# Fitting a nanobody to endoribonuclease L-PSP

How does a binder settle onto a surface where positive and negative charges lie among greasy side chains? Covering a charge costs it water, while covering a nonpolar group is usually favorable. This is the problem posed by a mostly helical site on endoribonuclease L-PSP from Agaricomycetes. Every structure and binding effect here is predicted by computer, and none is measured.

Target sequence: MASVQKINSDENPKHTHILSHATKVPGLIFLSGQTPVGQDGKVVAGGIKEHTAQCITNLGNVLKAAGSSWENVVKVNVYLKNMDDFGSMNEVYEKLLPAPKPARTCIQAAKLPNDVDVEIEAIAAY

Starting nanobody (VHH): QVQLVESGGGLVQAGGSLRLSCAASGFNFTDNLMWWYRQAPGKEREWVAAISYDGGSTWYADSVKGRFTISRDNAKNTVYLQMNSLKPEDTAVYYCNVLVDTRRGRVYDYWGQGTQVTVSA

A model of the two together, with the target as the first chain:
Amino acid sequence: MASVQKINSDENPKHTHILSHATKVPGLIFLSGQTPVGQDGKVVAGGIKEHTAQCITNLGNVLKAAGSSWENVVKVNVYLKNMDDFGSMNEVYEKLLPAPKPARTCIQAAKLPNDVDVEIEAIAAY
Amino acid sequence: QVQLVESGGGLVQAGGSLRLSCAASGFNFTDNLMWWYRQAPGKEREWVAAISYDGGSTWYADSVKGRFTISRDNAKNTVYLQMNSLKPEDTAVYYCNVLVDTRRGRVYDYWGQGTQVTVSA
Repeated sequence: MASVQKINSDENPKHTHILSHATKVPGLIFLSGQTPVGQDGKVVAGGIKEHTAQCITNLGNVLKAAGSSWENVVKVNVYLKNMDDFGSMNEVYEKLLPAPKPARTCIQAAKLPNDVDVEIEAIAAY
Repeated sequence: QVQLVESGGGLVQAGGSLRLSCAASGFNFTDNLMWWYRQAPGKEREWVAAISYDGGSTWYADSVKGRFTISRDNAKNTVYLQMNSLKPEDTAVYYCNVLVDTRRGRVYDYWGQGTQVTVSA
């Protein structure tokens, strides 16, 4: 019935046995959450600022592979290990995302994969 | 007092190269992620590149990937931007930038004065 494309970026680590980086339907793209891993699958060095930058970069890679961009993102969910990182996360988020910003929710999660300090997911138009 | 001083800008023909430097003082340079931004006349300031505190990770805007390289020398408190294959569209004032956490949990955003890069056709 509905056209559904499964999309993965070669710029990010793949886990195709359990997820695609994004799924694309008419009008909308749903992106899997990204943790702050580099291409080697390891969490990049540093703290919340570096990790936020990497999550945003990883989502950008998937958006590009899906034929979209940050300007077309309609919703972001940010998951923090510790809400005390909210200020530092926001400063990087503000610098890297284009204005005007998409709708957003930010919550503190009980635990994230590999005990990371941030994970970010998005929904985009195209 | 936080100071960021950019240098190395100039006039260059398309296809050429420049290396920008940013000398930093007044904060713990080796604890901080460093940023490059640029602003063309009549345009909003845009992000160009960033580098992790130890230089192990780098991030780039799509418009400069493969052409620009950010690096740092923590012994000299200096961040660099190597700009290769320059295009007229790269013409802008280039700014060094840092976000500094204070001991009281506040985050401050500091900018240098900028250095002009002009790329002629």

Numbering is sequential along each chain and follows no antibody scheme. Each candidate is built on the baseline, the best design so far, and compared with it.

## Candidate 1

Q: How do p.Asn32Gln in CDR1 and p.Asn97Trp in CDR3 together affect the binder?

A: This candidate probably underperforms the baseline, which stays. Binder Asn32 only grazes target Lys49, while Asn97 hydrogen-bonds to target Lys95. The variant has no reliable pose from which to read new contacts. A bulky indole may crowd Lys95, but the effects of the two changes cannot be separated.

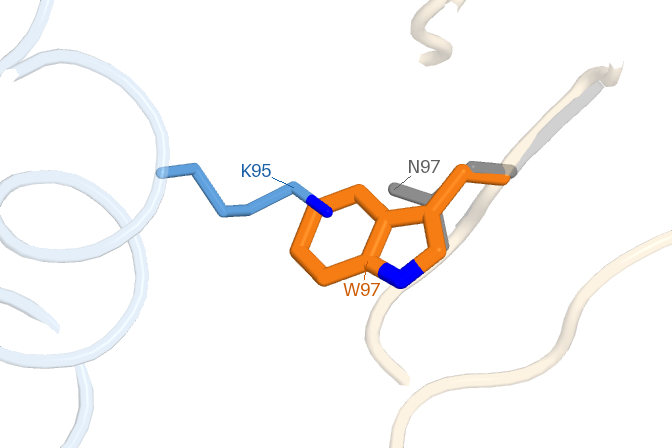
The p.Asn97Trp change near target Lys95, laid onto the earlier design's pose, with the old side chain gray, the new one orange and target residues blue. In every panel, a dashed line is a polar contact in that particular model; the text goes by what most predictions agree on, which may be fewer bonds.

## Candidate 2

Q: A colleague thinks p.Ser57Gln in CDR2 makes binding poorer. Is that so?

A: Yes, binding is predicted to be poorer, and the change is dropped. Binder Ser57 brushes target Val44 and Ala45, in a loop. With glutamine, the binder's placement becomes uncertain. A long polar side chain may fit badly beside these small nonpolar residues.

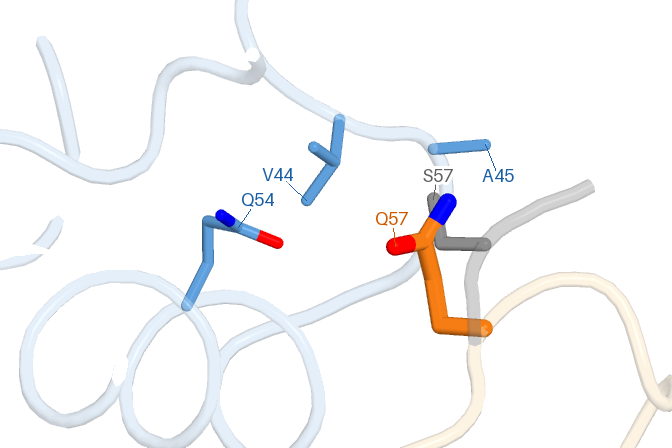
The p.Ser57Gln change with target Val44, Ala45 and Gln54.

## Candidate 3

Q: Would p.Asn97Arg and p.Leu99Tyr, both in CDR3, strengthen the grip?

A: No, the modelled grip weakens, so neither is kept. Binder Asn97 hydrogen-bonds to target Lys95. Binder Leu99 rests against target Glu91 and Lys95, and its backbone hydrogen-bonds to Lys49. No dependable pose emerges for the variant. Arginine could repel Lys95, and tyrosine could overfill the leucine's space.

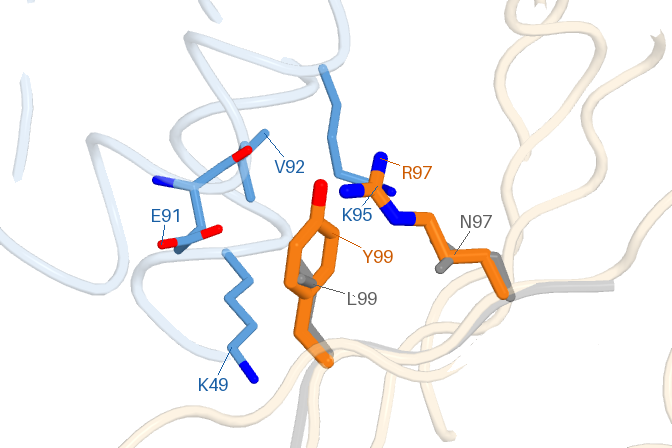
The p.Leu99Tyr and p.Asn97Arg changes, laid onto the earlier pose, with target Lys49, Glu91, Val92 and Lys95.

## Candidate 4

Q: True or false: p.Arg106Glu in CDR3 would impair recognition of the target?

A: False; recognition is predicted to improve, and this becomes the baseline. Neither arginine nor glutamate at binder position 106 keeps a steady contact with the target, so contacts do not explain the gain. Longer-range attraction to the target's lysines or a shift in loop shape might contribute.

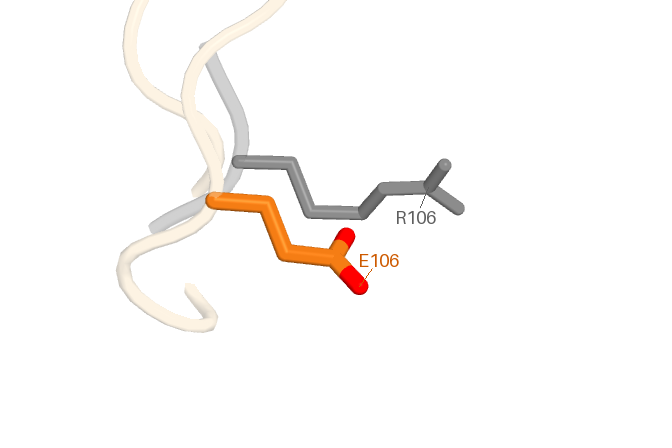
The p.Arg106Glu change, with no target residue close enough to draw.

## Candidate 5

Q: What does p.Asp109Ala in CDR3 mean for target engagement?

A: Engagement is probably much weaker, and the aspartate stays. Binder Asp109 forms a salt bridge with target Lys95 while lying near the like charge of target Glu91. Alanine can do neither, and the pose becomes unreliable. The bridge appears to be worth more than the repulsion costs.

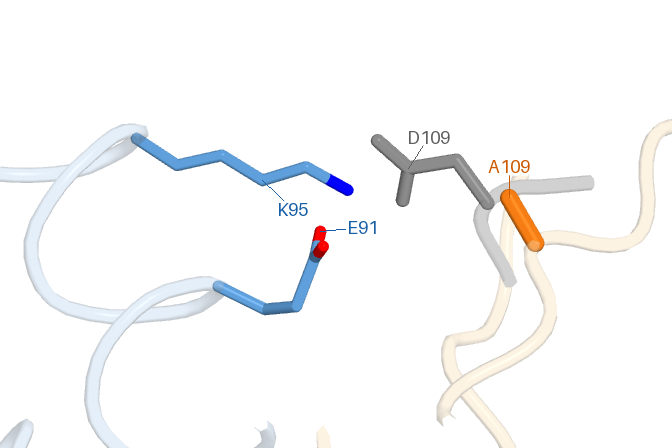
The p.Asp109Ala change with target Glu91 and Lys95.

## Candidate 6

Q: Do p.Val100Asp and p.Asp109Gln in CDR3 make the association less stable?

A: Yes, the computed association is far less stable, and both are discarded. Binder Val100 lightly touches target Lys49, and Asp109 pairs with target Lys95. The variant cannot be placed with confidence. Glutamine can hydrogen-bond but has no charge, so losing the salt bridge could account for this, as with alanine. The effect of Asp100 alone is unknown.

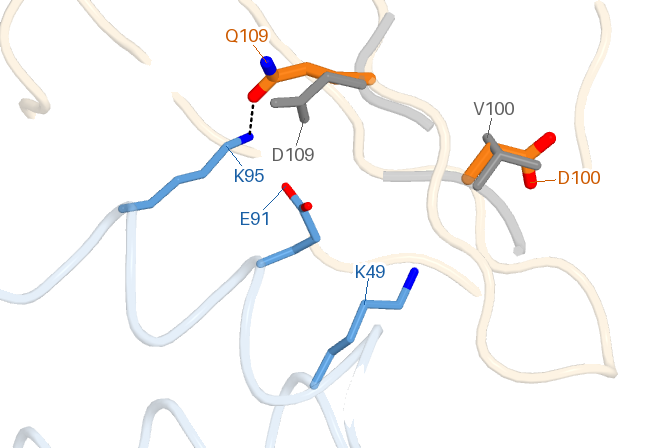
The p.Asp109Gln and p.Val100Asp changes with target Lys49, Glu91 and Lys95.

## Candidate 7

Q: How does a binder with p.Asn32Glu in CDR1 and p.Asn97Ser in CDR3 compare with the baseline?

A: It probably outperforms the baseline by a wide margin, and replaces it. Where binder Asn32 only skims target Lys49, Glu32 forms a salt bridge. Binder Ser97 keeps the hydrogen bond to target Lys95, and nearby Leu99 gains contact with target Val92. The new charge pair plausibly helps, and a smaller residue at 97 may let the loop settle closer, but neither change is tested alone.

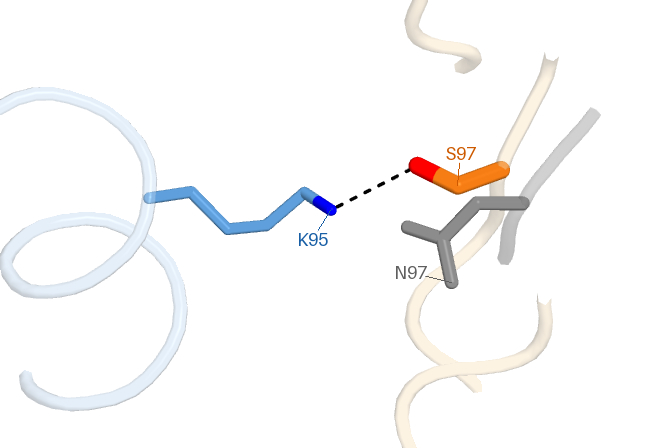
The p.Asn97Ser change with target Lys95.

## Candidate 8

Q: Is a colleague right that p.Tyr53Ser with p.Ser57Thr, both in CDR2, binds more poorly?

A: No, it is predicted to bind more strongly, and both are carried forward. Binder Tyr53 lies against target Ala45 and Gly46, with a backbone hydrogen bond to target Glu50. Ser53 gives up that packing, keeps the backbone bond and also reaches Glu50 with its hydroxyl. Binder Thr57 nestles against target Val44, which serine only brushes. Its extra methyl group may fill space without glutamine's length, though the credit belongs to the pair.

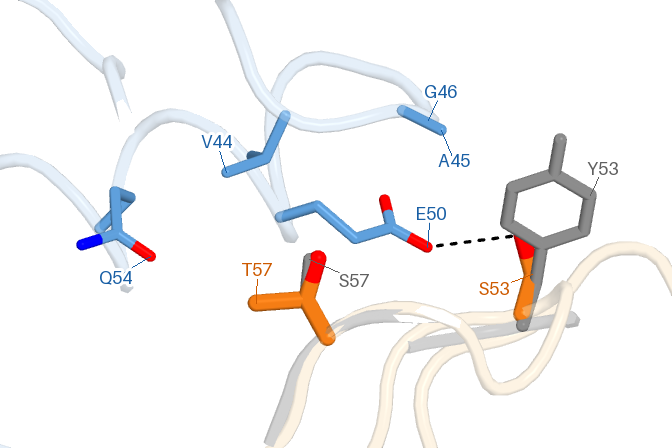
The p.Tyr53Ser and p.Ser57Thr changes with target Val44, Ala45, Gly46, Glu50 and Gln54.

## Candidate 9

Q: Would p.Thr30Ser in CDR1 and p.Arg104Ser in CDR3 tighten the binder's hold?

A: No, predicted binding stays roughly where it is, and the baseline stands. Neither binder position has a lasting contact with the target before or after, so there seems little to gain or lose.

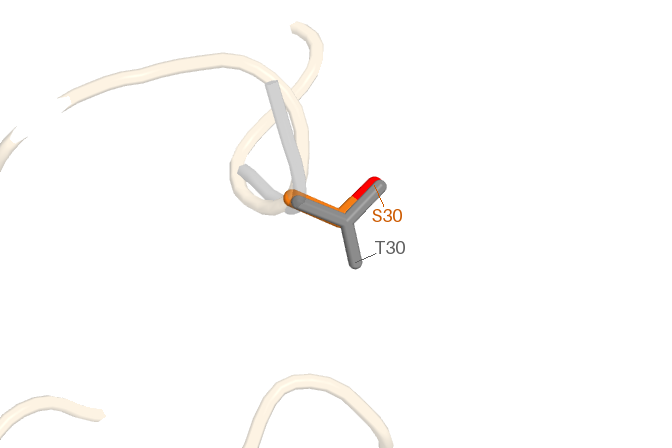
The p.Thr30Ser change, with no target residue near enough to show.

## Candidate 10

Q: True or false: p.Arg104Ser alone would impair recognition?

A: False; modelled recognition stays steady, and the change is not adopted. Binder position 104 makes no steady target contact with either residue. Comparison with position 106 suggests that simply removing a positive charge from CDR3 is not enough to help.

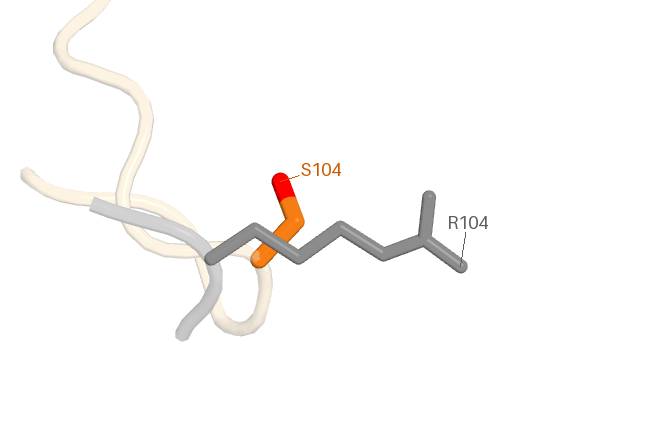
The p.Arg104Ser change, with no target residue within drawing range.

## Candidate 11

Q: What follows for engagement from p.Glu32Asn in CDR1 with p.Thr57Ser in CDR2?

A: Engagement is probably far weaker, so the baseline is retained. These reversions remove binder Glu32's charge, which pairs with target Lys49, and the Thr57 methyl beside target Val44. No trustworthy pose remains. This suggests that at least one of these contacts matters, without showing which.

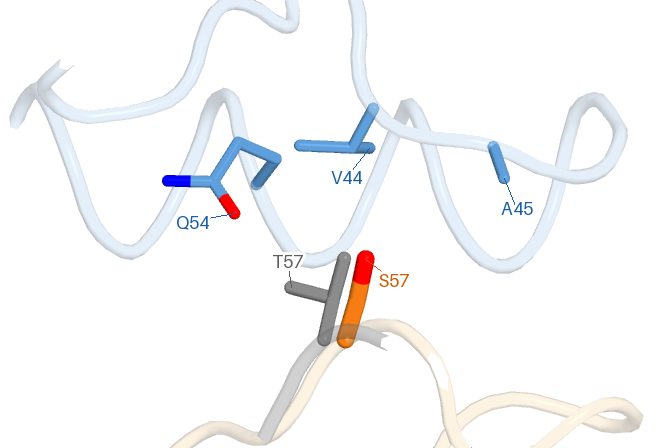
The p.Thr57Ser change with target Val44, Ala45 and Gln54.

## Candidate 12

Q: Does p.Trp59Gln in CDR2 destabilize the association?

A: Yes, predicted stability falls sharply, and tryptophan stays. Binder Trp59 spreads across target Glu50, Ala53, Gln54 and Thr57 on a helix, and hydrogen-bonds to Gln54. With glutamine, the pose is unresolved. An amide can offer a hydrogen bond, so the missing broad, flat ring is the likelier cause.

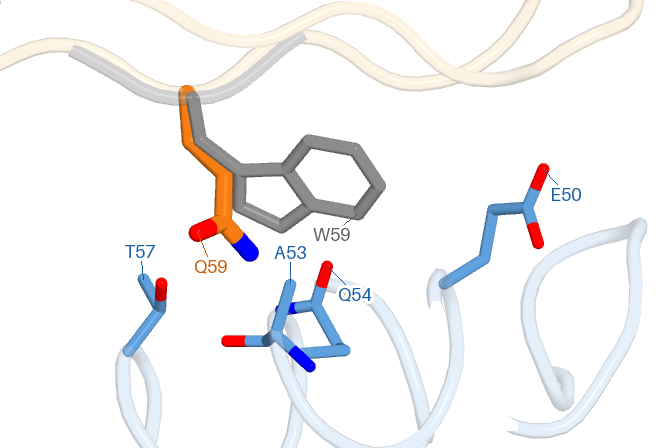
The p.Trp59Gln change, laid onto the earlier pose, with target Glu50, Ala53, Gln54 and Thr57.

## Candidate 13

Q: How do p.Leu33Ala in CDR1 and p.Ser53Leu in CDR2 affect the binder?

A: The candidate probably falls far short of the baseline and is set aside. Binder Leu33 leans on target Lys49 and Glu50, while Ser53 hydrogen-bonds to Glu50. The variant's position is uncertain. Alanine may leave a gap, and leucine at 53 has no hydroxyl to offer the carboxylate. Either or both could be responsible.

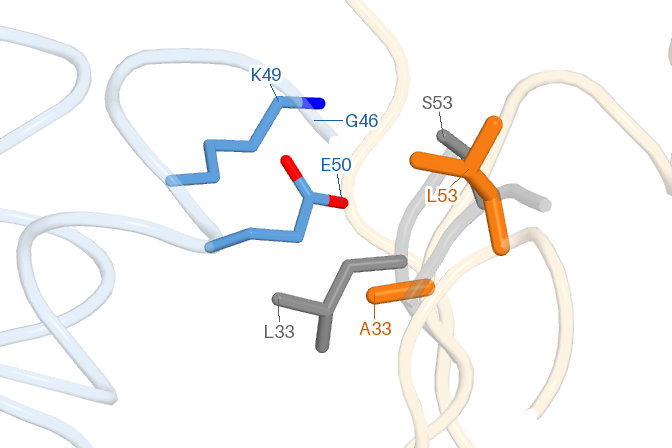
The p.Leu33Ala and p.Ser53Leu changes with target Gly46, Lys49 and Glu50.

## Candidate 14

Q: A colleague expects p.Thr30Ser alone to bind more poorly. Do you agree?

A: No, computed binding is comparable, and the baseline is unchanged. Neither threonine nor serine at this CDR1 position steadily touches the target, so the methyl group appears dispensable.

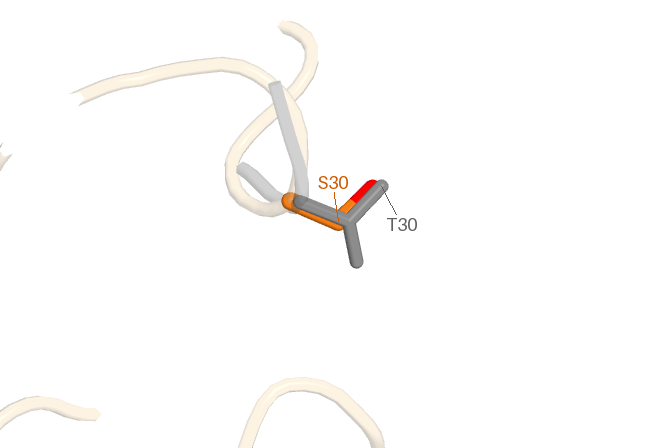
The p.Thr30Ser change, with no target residue close enough to appear.

## Candidate 15

Q: Would p.Leu33Arg in CDR1 strengthen the grip?

A: No, the grip is predicted to weaken greatly, and leucine stays. Binder Leu33 sits against target Lys49 and Glu50. Arginine might in principle pair with Glu50, but no convincing pose results. It may instead repel Lys49 or crowd the interface. Together with the alanine variant, this suggests a place suited to a medium-sized nonpolar side chain.

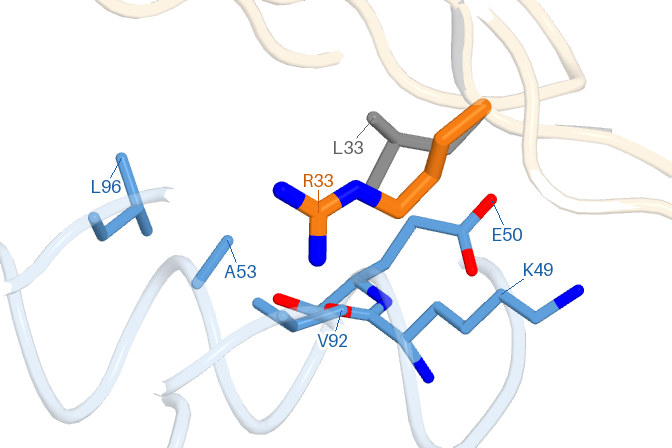
The p.Leu33Arg change, laid onto the earlier pose, with target Lys49, Glu50, Ala53, Val92 and Leu96.

## What this target wants

Candidate 8 is the best design overall, carrying p.Asn32Glu, p.Tyr53Ser, p.Ser57Thr, p.Asn97Ser and p.Arg106Glu. Its interface is confidently modelled, and it is predicted to bind far better than the starting nanobody.

Final sequence: QVQLVESGGGLVQAGGSLRLSCAASGFNFTDELMWWYRQAPGKEREWVAAISSDGGTTWYADSVKGRFTISRDNAKNTVYLQMNSLKPEDTAVYYCSVLVDTRRGEVYDYWGQGTQVTVSA

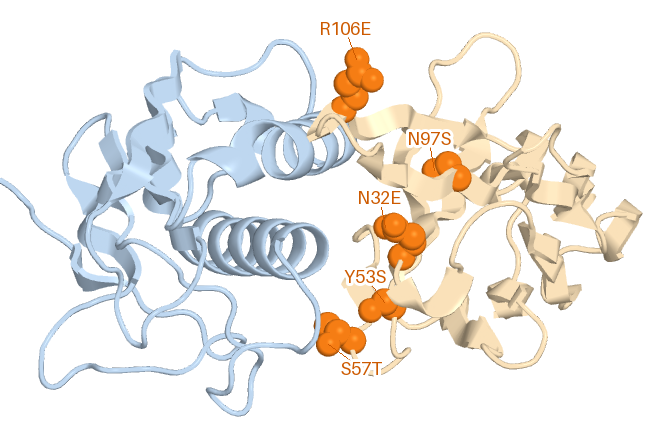
The whole final complex, with the target pale blue, the binder pale orange and side chains that differ from the start as orange spheres.

The predictions favor acidic partners for the target's lysines: binder Glu32 and Asp101 for Lys49, Asp109 for Lys95, and Asp62 for Lys64. Of these, only Asp109 is changed in isolation. Glutamate is also favored at binder position 106, for reasons the contacts leave open.

The favored nonpolar surface includes binder Trp59 across the target helix around Gln54, Leu33 against target Lys49 and Glu50, and Leu99 beside target Val92. Binder Trp35, Tyr37 and Trp47 cover the region around target Lys95 and Leu96, though none is varied. Small hydroxyl side chains complete the fit, with binder Ser53 at target Glu50, Thr57 at target Val44 and Ser97 at target Lys95. Binder positions 30 and 104 tolerate serine.

The predictions argue against neutralizing binder Asp109, replacing the Trp59 ring with an amide, or placing arginine at 33 or glutamine at 57. Bulky residues at 97 and 99, alanine at 33 and leucine at 53 also look unfavorable, although that evidence comes only from paired changes.